Student: What are we starting from, and how does it sit?

The target is phosphocarrier protein HPr from a Poribacteria bacterium: MATSNVPLLHRLSFRSGSEVMVEKTVTVQNVSGLDMQTAAMIAENSGRFQADIYLQQGSMRANAKSVMGVMMLAARRGSELTIIANGEDEEIAMVRMESLLTEAFEVEVTSP

The starting binder is an antibody Fv: VH: QVQLVQSGAEVKKTGSSVKVSCKASGYTFTLLLIHWVRQAPGQALEWMGHFRIYRDTTKYNDKFKGRVTLTVDRSMSTAYMELSSLRSEDTAMYYCKTLAYTSTYWGQGTMVTVSS VL: DIVMTQSPDSLAVSLGERATINCKSSQSLYNSESGKNKLTWYQQKPGQPPKLLIYWGSTLASGVPDRFSGSGSGTDFTLTISSLQAEDVAVYYCQNGPPDVLTFGQGTKVEIK

In silico complex, binder last:
Amino acid sequence: MATSNVPLLHRLSFRSGSEVMVEKTVTVQNVSGLDMQTAAMIAENSGRFQADIYLQQGSMRANAKSVMGVMMLAARRGSELTIIANGEDEEIAMVRMESLLTEAFEVEVTSP
Amino acid sequence: QVQLVQSGAEVKKTGSSVKVSCKASGYTFTLLLIHWVRQAPGQALEWMGHFRIYRDTTKYNDKFKGRVTLTVDRSMSTAYMELSSLRSEDTAMYYCKTLAYTSTYWGQGTMVTVSS
Amino acid sequence: DIVMTQSPDSLAVSLGERATINCKSSQSLYNSESGKNKLTWYQQKPGQPPKLLIYWGSTLASGVPDRFSGSGSGTDFTLTISSLQAEDVAVYYCQNGPPDVLTFGQGTKVEIK
Repeated sequence: MATSNVPLLHRLSFRSGSEVMVEKTVTVQNVSGLDMQTAAMIAENSGRFQADIYLQQGSMRANAKSVMGVMMLAARRGSELTIIANGEDEEIAMVRMESLLTEAFEVEVTSP
Repeated sequence: QVQLVQSGAEVKKTGSSVKVSCKASGYTFTLLLIHWVRQAPGQALEWMGHFRIYRDTTKYNDKFKGRVTLTVDRSMSTAYMELSSLRSEDTAMYYCKTLAYTSTYWGQGTMVTVSS
Repeated sequence: DIVMTQSPDSLAVSLGERATINCKSSQSLYNSESGKNKLTWYQQKPGQPPKLLIYWGSTLASGVPDRFSGSGSGTDFTLTISSLQAEDVAVYYCQNGPPDVLTFGQGTKVEIK
């Protein structure tokens, strides 16, 4: 692992009269896109962070901590999503969310 | 587990400066936000400011009016808080803190005593 | 600037009894985008740094006994210890914060009656 491997890019989004947040655009790598299983995994993992975390596709923004919200984006493999994190642990959250969305998560089927 | 280890207690004269260190381990240093919080004896917690290491940005409590300077040494995974023009009311326990994975991690505290 | 006001300043409770601590903010801590109240509770014992108890107003931090609970919304929040234990003698602080700024209440000292 590279000693300087920090995948988070310097991108800042400002809210009117509010704090700086981080954002990064990624391409969905999951074969099935954001299906129920993947959305549940995203919601569970994003729930580990104090930061607010959103996924945005075009003008649609979903709470990454909501399974239903994530599924309603209907993102397919190859779709571009913008991850937005805002909170004390926003940088850590960004690294984790990027990993979740850019890794091909497939369940290995093992026959008994 | 993130661990924050602070430098030892200091005794300072009014008008001087103090620099407290906070060495972080157990997670990637550049992804942390390090807060500095102090507590005078018998008093409430008081936020002094923070350093967002990845962004290389700081934010300060205006109460201190530029007396606080926060820095980091990335090669040593260490954050620093310098408080200048010390007054007797700056006598306090000084803490660094961070948040990772919904857990809060605090340094053990550095007692700074300011006397004339 | 948000002001955090706790009540009472001190509280004496018998072992096994319920302790209730209130925290009021001068502005709403509810964030409509996230649906969360940005309110944190800490416990601090003498000579120790603060320990996280509750975040988002009501979410129990990892490793915290379930006798602790948080409730309330907007400007009014409550920390409850359902059955006080000897190890719960401490000062309790509420804290608000936009994502990266912290404002603390003045603290509530809890003692055994």

Tutor: All structures and outcomes here are computed; no affinity is measured. H: and L: mark the binder's heavy and light chains, each numbered sequentially, and unprefixed residues are the target's.

H:His35 and H:Lys97 engage Glu88 in a target loop, while H:Arg52 forms salt bridges with helical Glu90 and Glu91. H:Tyr27, H:Leu31 and H:Tyr101 cover hydrophobic Phe49, Ile92 and Val95. L:Trp56 lies against Phe49 and Gln50, and L:Lys38 pairs with Asp52 on a strand.

Student: The first candidate swaps H:threonine 102 to isoleucine, in CDR-H3. The threonine touches Arg48 and Phe49, with a backbone hydrogen bond to Arg48. Does the modelled complex tighten or loosen?

Tutor: It tightens, and this becomes the working design. Isoleucine keeps the backbone bond and rests against Gln50, perhaps offering a better-fitting nonpolar surface.

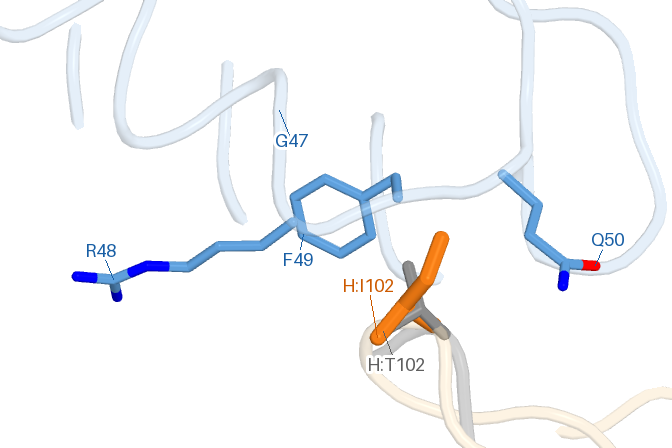
H:threonine 102 to isoleucine near Arg48, Phe49 and Gln50, with the old side chain gray, the new orange and target residues blue. Each close-up shows one of several predicted models, with close polar atoms joined by dashes; the text counts only contacts that most of the models share.

Student: Next come H:histidine 35 to phenylalanine and L:proline 98 to phenylalanine. The histidine hydrogen-bonds to Glu88, which the proline also touches. Is predicted affinity lost?

Tutor: Yes, heavily, and no reliable pose emerges. Phenylalanine cannot supply that hydrogen bond, and the rings may crowd the carboxylate, though either swap could be responsible.

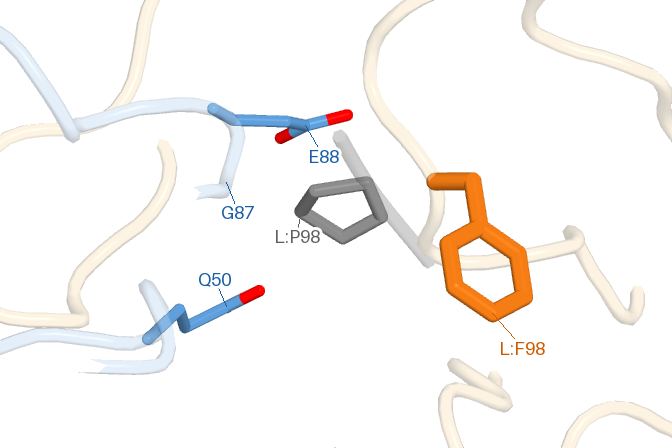
L:proline 98 to phenylalanine near Gln50, Gly87 and Glu88.

Student: Take H:threonine 28 to aspartate with L:glycine 97 to isoleucine. Neither original residue makes steady contact. Where does the prediction place this candidate?

Tutor: Ahead of the working design, so both swaps stay. H:Asp28 makes no lasting contact, but L:Ile97 reaches Gln50 from CDR-L3, and H:Ile102 trades its backbone bond with Arg48 for one with Asp89. Filling space beside Gln50 may help, but the credit cannot be divided.

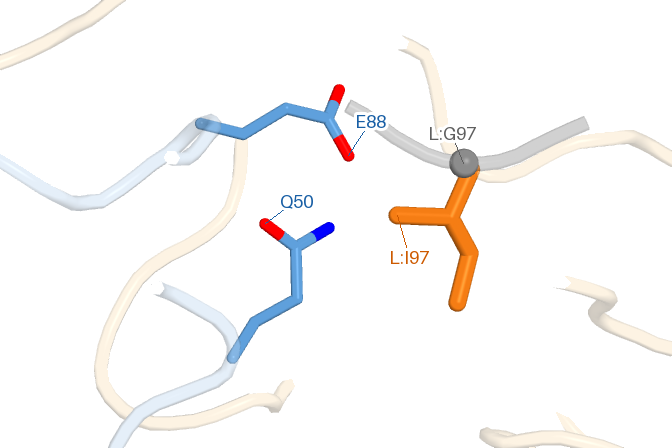
L:glycine 97 to isoleucine near Gln50 and Glu88.

Student: Now H:arginine 55 to valine and L:glutamate 33 to leucine. The arginine pairs with Glu90 and Glu91; the glutamate pairs with Arg61 and touches Tyr54. Does the modelled binder hold on as well?

Tutor: No, far less well, and its placement becomes uncertain. Neither replacement can form salt bridges, so losing charge pairing on both chains is a plausible cause.

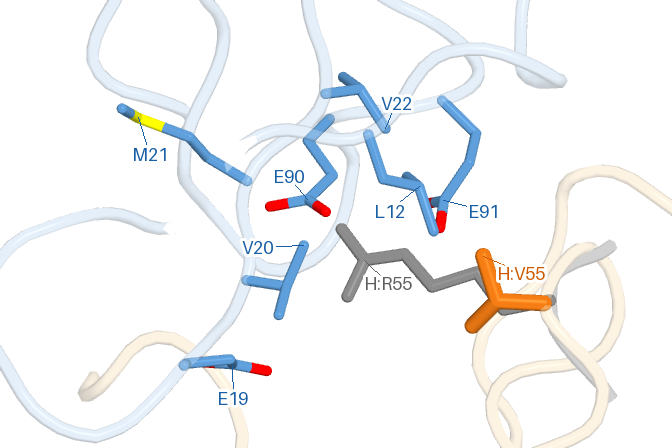
H:arginine 55 to valine, laid onto the earlier pose, near Val20, Glu90 and Glu91.

Student: Consider H:tyrosine 27 to serine with H:arginine 52 to histidine. The tyrosine leans on Ile92; the arginine bridges Glu90 and Glu91 and bonds to Gly87's backbone. Is predicted binding lower or higher?

Tutor: Much lower, with no dependable pose. Serine probably leaves Ile92 less covered, while histidine is shorter than arginine and mostly neutral.

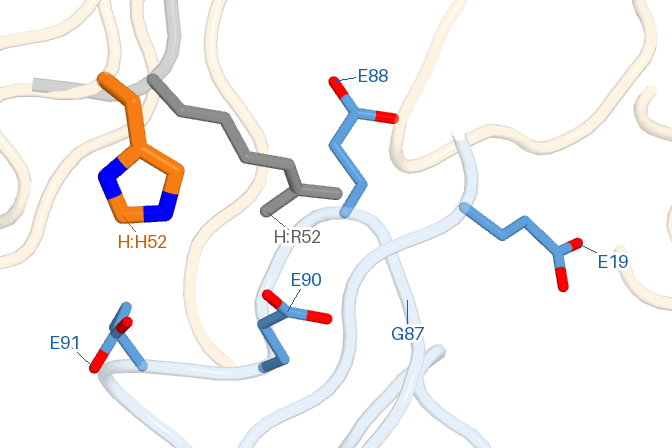
H:arginine 52 to histidine near Gly87, Glu90 and Glu91.

Student: What about H:tyrosine 27 to valine, again beside Ile92, with L:proline 99 to alanine, where there is currently no steady contact? Does the computed complex tighten or loosen?

Tutor: It loosens greatly. Valine only grazes Ile92, alanine meets Gly87, and H:Arg52 loses its bond to Gly87. Position H:27 may need a large side chain, though removing proline could also unsettle CDR-L3.

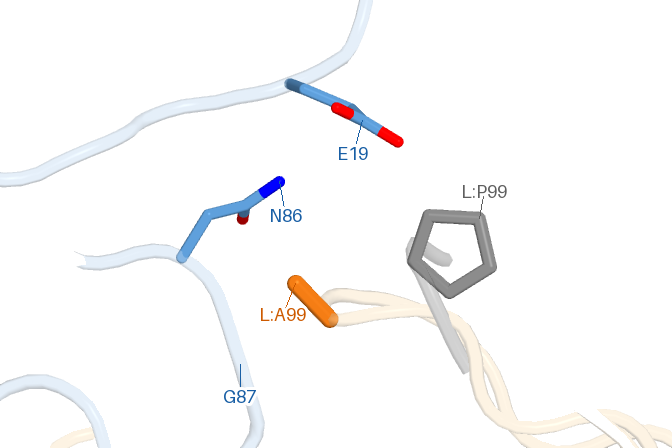
L:proline 99 to alanine near Asn86 and Gly87.

Student: Suppose we swap only L:isoleucine 97 to threonine, where isoleucine touches Gln50. Does the candidate lose predicted affinity?

Tutor: No, it is about preserved, and the working design stands. Threonine just brushes Gln50 and Glu88, so close packing here seems dispensable in this pose.

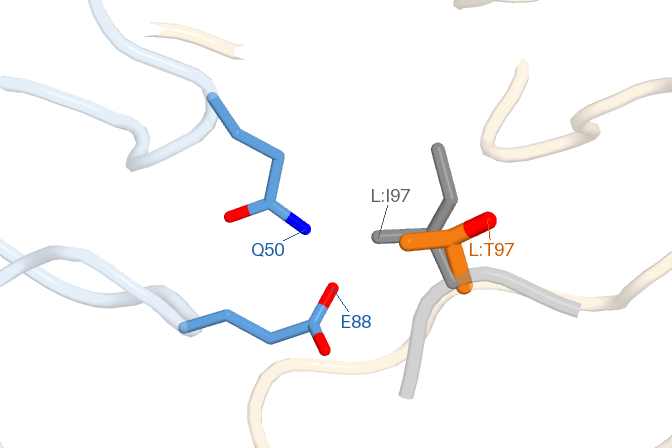
L:isoleucine 97 to threonine near Gln50 and Glu88.

Student: Then H:leucine 31 to phenylalanine and H:leucine 99 to arginine. The former contacts Glu91 and Val95, the latter Gln50, Glu88 and Asp89. Where does this stand computationally?

Tutor: Far behind the working design, without a trustworthy pose. Arginine might seem suited to those acids, but either larger side chain may overfill the space a leucine fits.

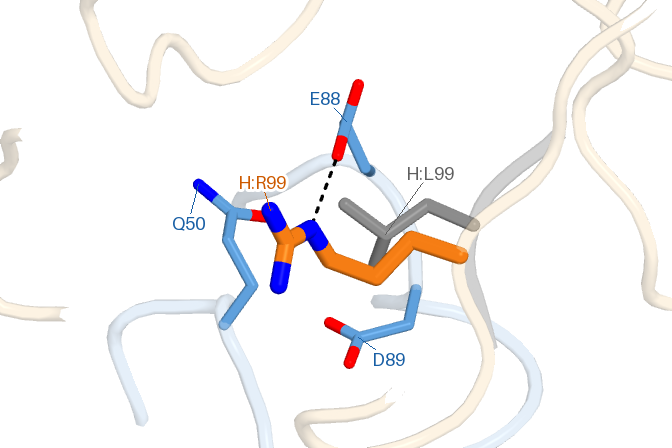
H:leucine 99 to arginine near Gln50, Glu88 and Asp89.

Student: This candidate combines H:histidine 35 to asparagine with L:serine 34 to tyrosine. The histidine bonds to Glu88, and the serine touches Asp52. Is the predicted hold as good?

Tutor: No, it is weaker. Asparagine keeps the Glu88 bond, and tyrosine lies against Lys65 instead of Asp52. H:Arg55 loses its salt bridge to Glu91. The bulky tyrosine may nudge the interface, but its effect is not isolated.

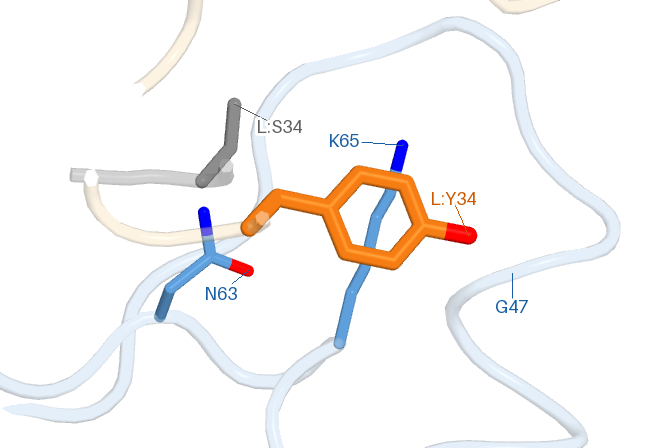
L:serine 34 to tyrosine near Asn63 and Lys65, with the old binder laid onto the new pose.

Student: How about H:arginine 52 to phenylalanine alone, at the contact with Gly87, Glu90 and Glu91? Is computed binding lower or higher?

Tutor: Far lower. The binder shifts, the ring settles against Glu91, Ile92 and Val95, and H:His35 loses its bond to Glu88. Hydrophobic contact apparently cannot replace arginine's charge and hydrogen bonding at this acidic patch.

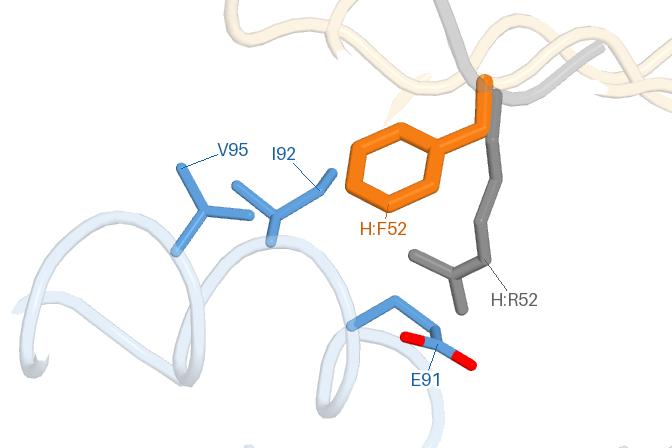
H:arginine 52 to phenylalanine near Glu91, Ile92 and Val95, with the old binder laid onto the new pose.

Student: In CDR-L1, take L:asparagine 31 to arginine. The asparagine only skims Asp52 and Tyr54. Does that tighten or loosen the modelled complex?

Tutor: It loosens it. Arginine does form a salt bridge with Asp52, but L:Glu33 loses its own with Arg61, and heavy-chain contacts with Glu88 and Asp89 are lost. Since L:Lys38 can already pair with Asp52, the added charge may not repay that disturbance.

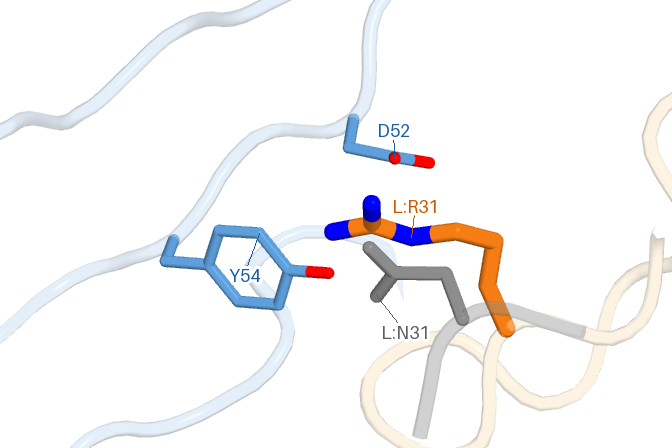
L:asparagine 31 to arginine near Asp52 and Tyr54.

Student: Next are L:glutamate 33 to asparagine and L:proline 98 to asparagine. The glutamate contacts Tyr54 and Arg61, the proline Glu88. Is predicted affinity lost?

Tutor: No, it rises, and both swaps join the working design. In a shifted pose, L:Asn33 nestles against Asp52 and hydrogen-bonds to Asn63, Lys65 and the backbone of Ile53. L:Asn98 has no steady contact. An amide both donates and accepts hydrogen bonds, which probably suits these polar strands, although neither swap appears alone.

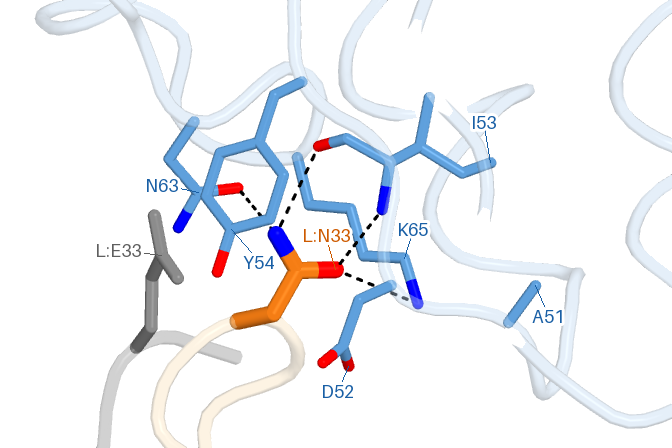
L:glutamate 33 to asparagine near Asp52, Ile53, Asn63 and Lys65, with the old binder laid onto the new pose.

Student: L:isoleucine 97 to threonine returns, with isoleucine now touching both Gln50 and Glu88. Where does the prediction put it?

Tutor: Behind the working design. The pose moves, and threonine's backbone bonds to Gln50 while L:Pro99 loses its backbone bond there. A previously neutral swap now costs something, perhaps because isoleucine fills more of the interface in this background.

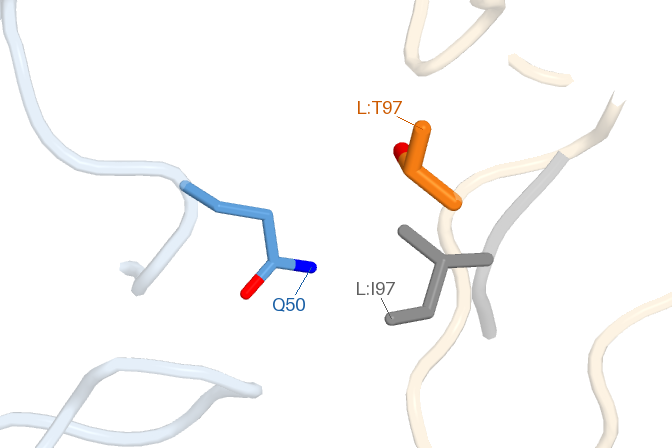
L:isoleucine 97 to threonine near Gln50, with the old binder laid onto the new pose.

Student: Now H:arginine 55 to serine and H:lysine 59 to arginine. The arginine contacts Val20 and pairs with Glu90; the lysine hardly reaches Ser18 and Glu19. Does the modelled binder hold on as well?

Tutor: Yes, about as well, so neither swap is kept. The pose shifts, serine makes no steady contact, and H:Arg59 touches Ser18. The salt bridge from H:55 seems expendable here, unless the new arginine compensates.

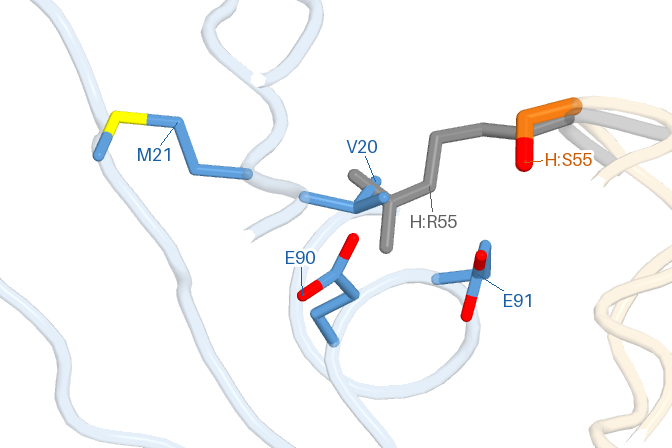
H:arginine 55 to serine near Val20, Glu90 and Glu91.

Student: And L:proline 99 to glutamine? Proline touches Glu19, and its backbone bonds to Gln50. Is predicted binding lower or higher?

Tutor: Essentially the same, and proline stays. Despite a shifted pose, glutamine retains the Gln50 bond, presumably because a backbone contact depends little on the side chain.

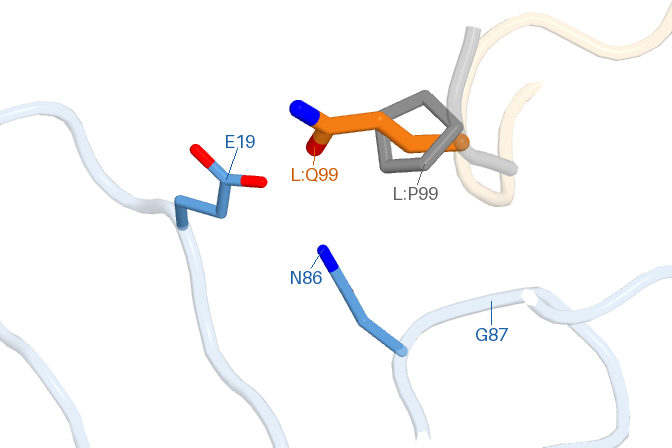
L:proline 99 to glutamine near Glu19, Asn86 and Gly87.

Student: Here H:arginine 52 to histidine accompanies L:asparagine 31 to serine. The arginine engages Gly87, Glu90 and Glu91; the asparagine bonds to Asp52. Does the computed complex tighten or loosen?

Tutor: It loosens sharply, and the pose changes. Serine keeps the Asp52 bond. Histidine hydrogen-bonds to Glu90 and touches Glu91 but forms no salt bridge, making it the likelier cause, consistent with the phenylalanine result.

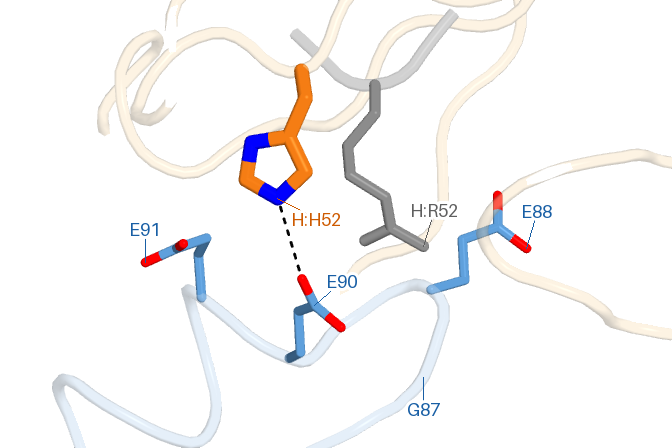
H:arginine 52 to histidine near Gly87, Glu90 and Glu91.

Student: Take H:leucine 31 to tryptophan with H:arginine 55 to glutamate. The leucine touches Glu91 and Val95, the arginine Val20 and Glu90. Is predicted affinity lost?

Tutor: Yes, a great deal, and no convincing pose remains. Tryptophan may be too bulky against the helix, and glutamate may repel Glu90; their effects cannot be separated.

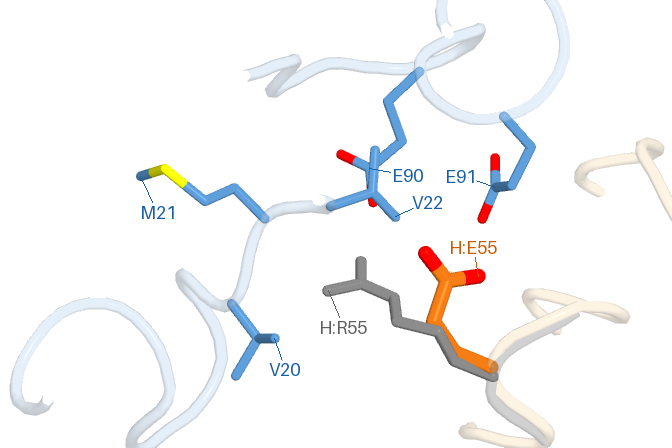
H:arginine 55 to glutamate, laid onto the earlier pose, near Val20, Glu90 and Glu91.

Student: Which design is best overall?

Tutor: The one carrying H:Asp28, H:Ile102, L:Asn33, L:Ile97 and L:Asn98. It is predicted to bind far better than the start, with a confidently modelled interface.

Its sequence is: VH: QVQLVQSGAEVKKTGSSVKVSCKASGYDFTLLLIHWVRQAPGQALEWMGHFRIYRDTTKYNDKFKGRVTLTVDRSMSTAYMELSSLRSEDTAMYYCKTLAYISTYWGQGTMVTVSS VL: DIVMTQSPDSLAVSLGERATINCKSSQSLYNSNSGKNKLTWYQQKPGQPPKLLIYWGSTLASGVPDRFSGSGSGTDFTLTISSLQAEDVAVYYCQNINPDVLTFGQGTKVEIK

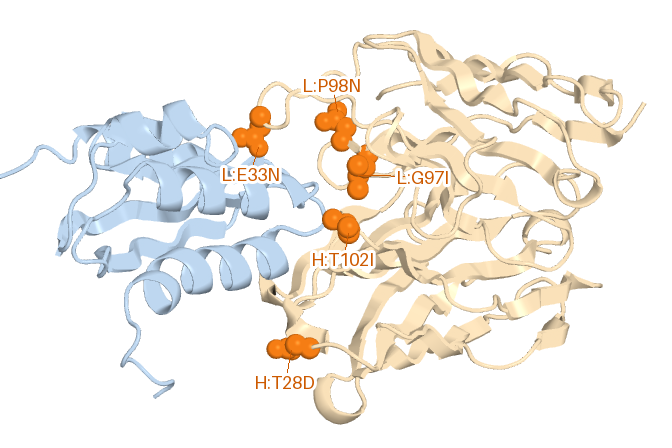
The whole final complex, with the target pale blue, the binder pale orange and side chains differing from the start as orange spheres.

Student: So what does this target want from a binder?

Tutor: The predictions favor positive charge and hydrogen-bond donors facing its acids: above all H:Arg52 at Glu90 and Glu91, alongside H:His35 and H:Lys97 at Glu88 and L:Lys38 at Asp52. They favor tyrosines at H:27 and H:101 over Ile92, leucines at H:31 and H:99, and isoleucines at H:102 and L:97 around Arg48 and Gln50. Compact polar residues at L:31 and L:33 suit the region around Asp52 and Asn63, while H:55 and L:99 tolerate some change.

They argue against replacing H:Arg52 or putting arginine at L:31. With less certainty, because those swaps come in pairs, they also disfavor shrinking H:Tyr27, enlarging the leucines, placing phenylalanines beside Glu88 and pointing an acid at Glu90.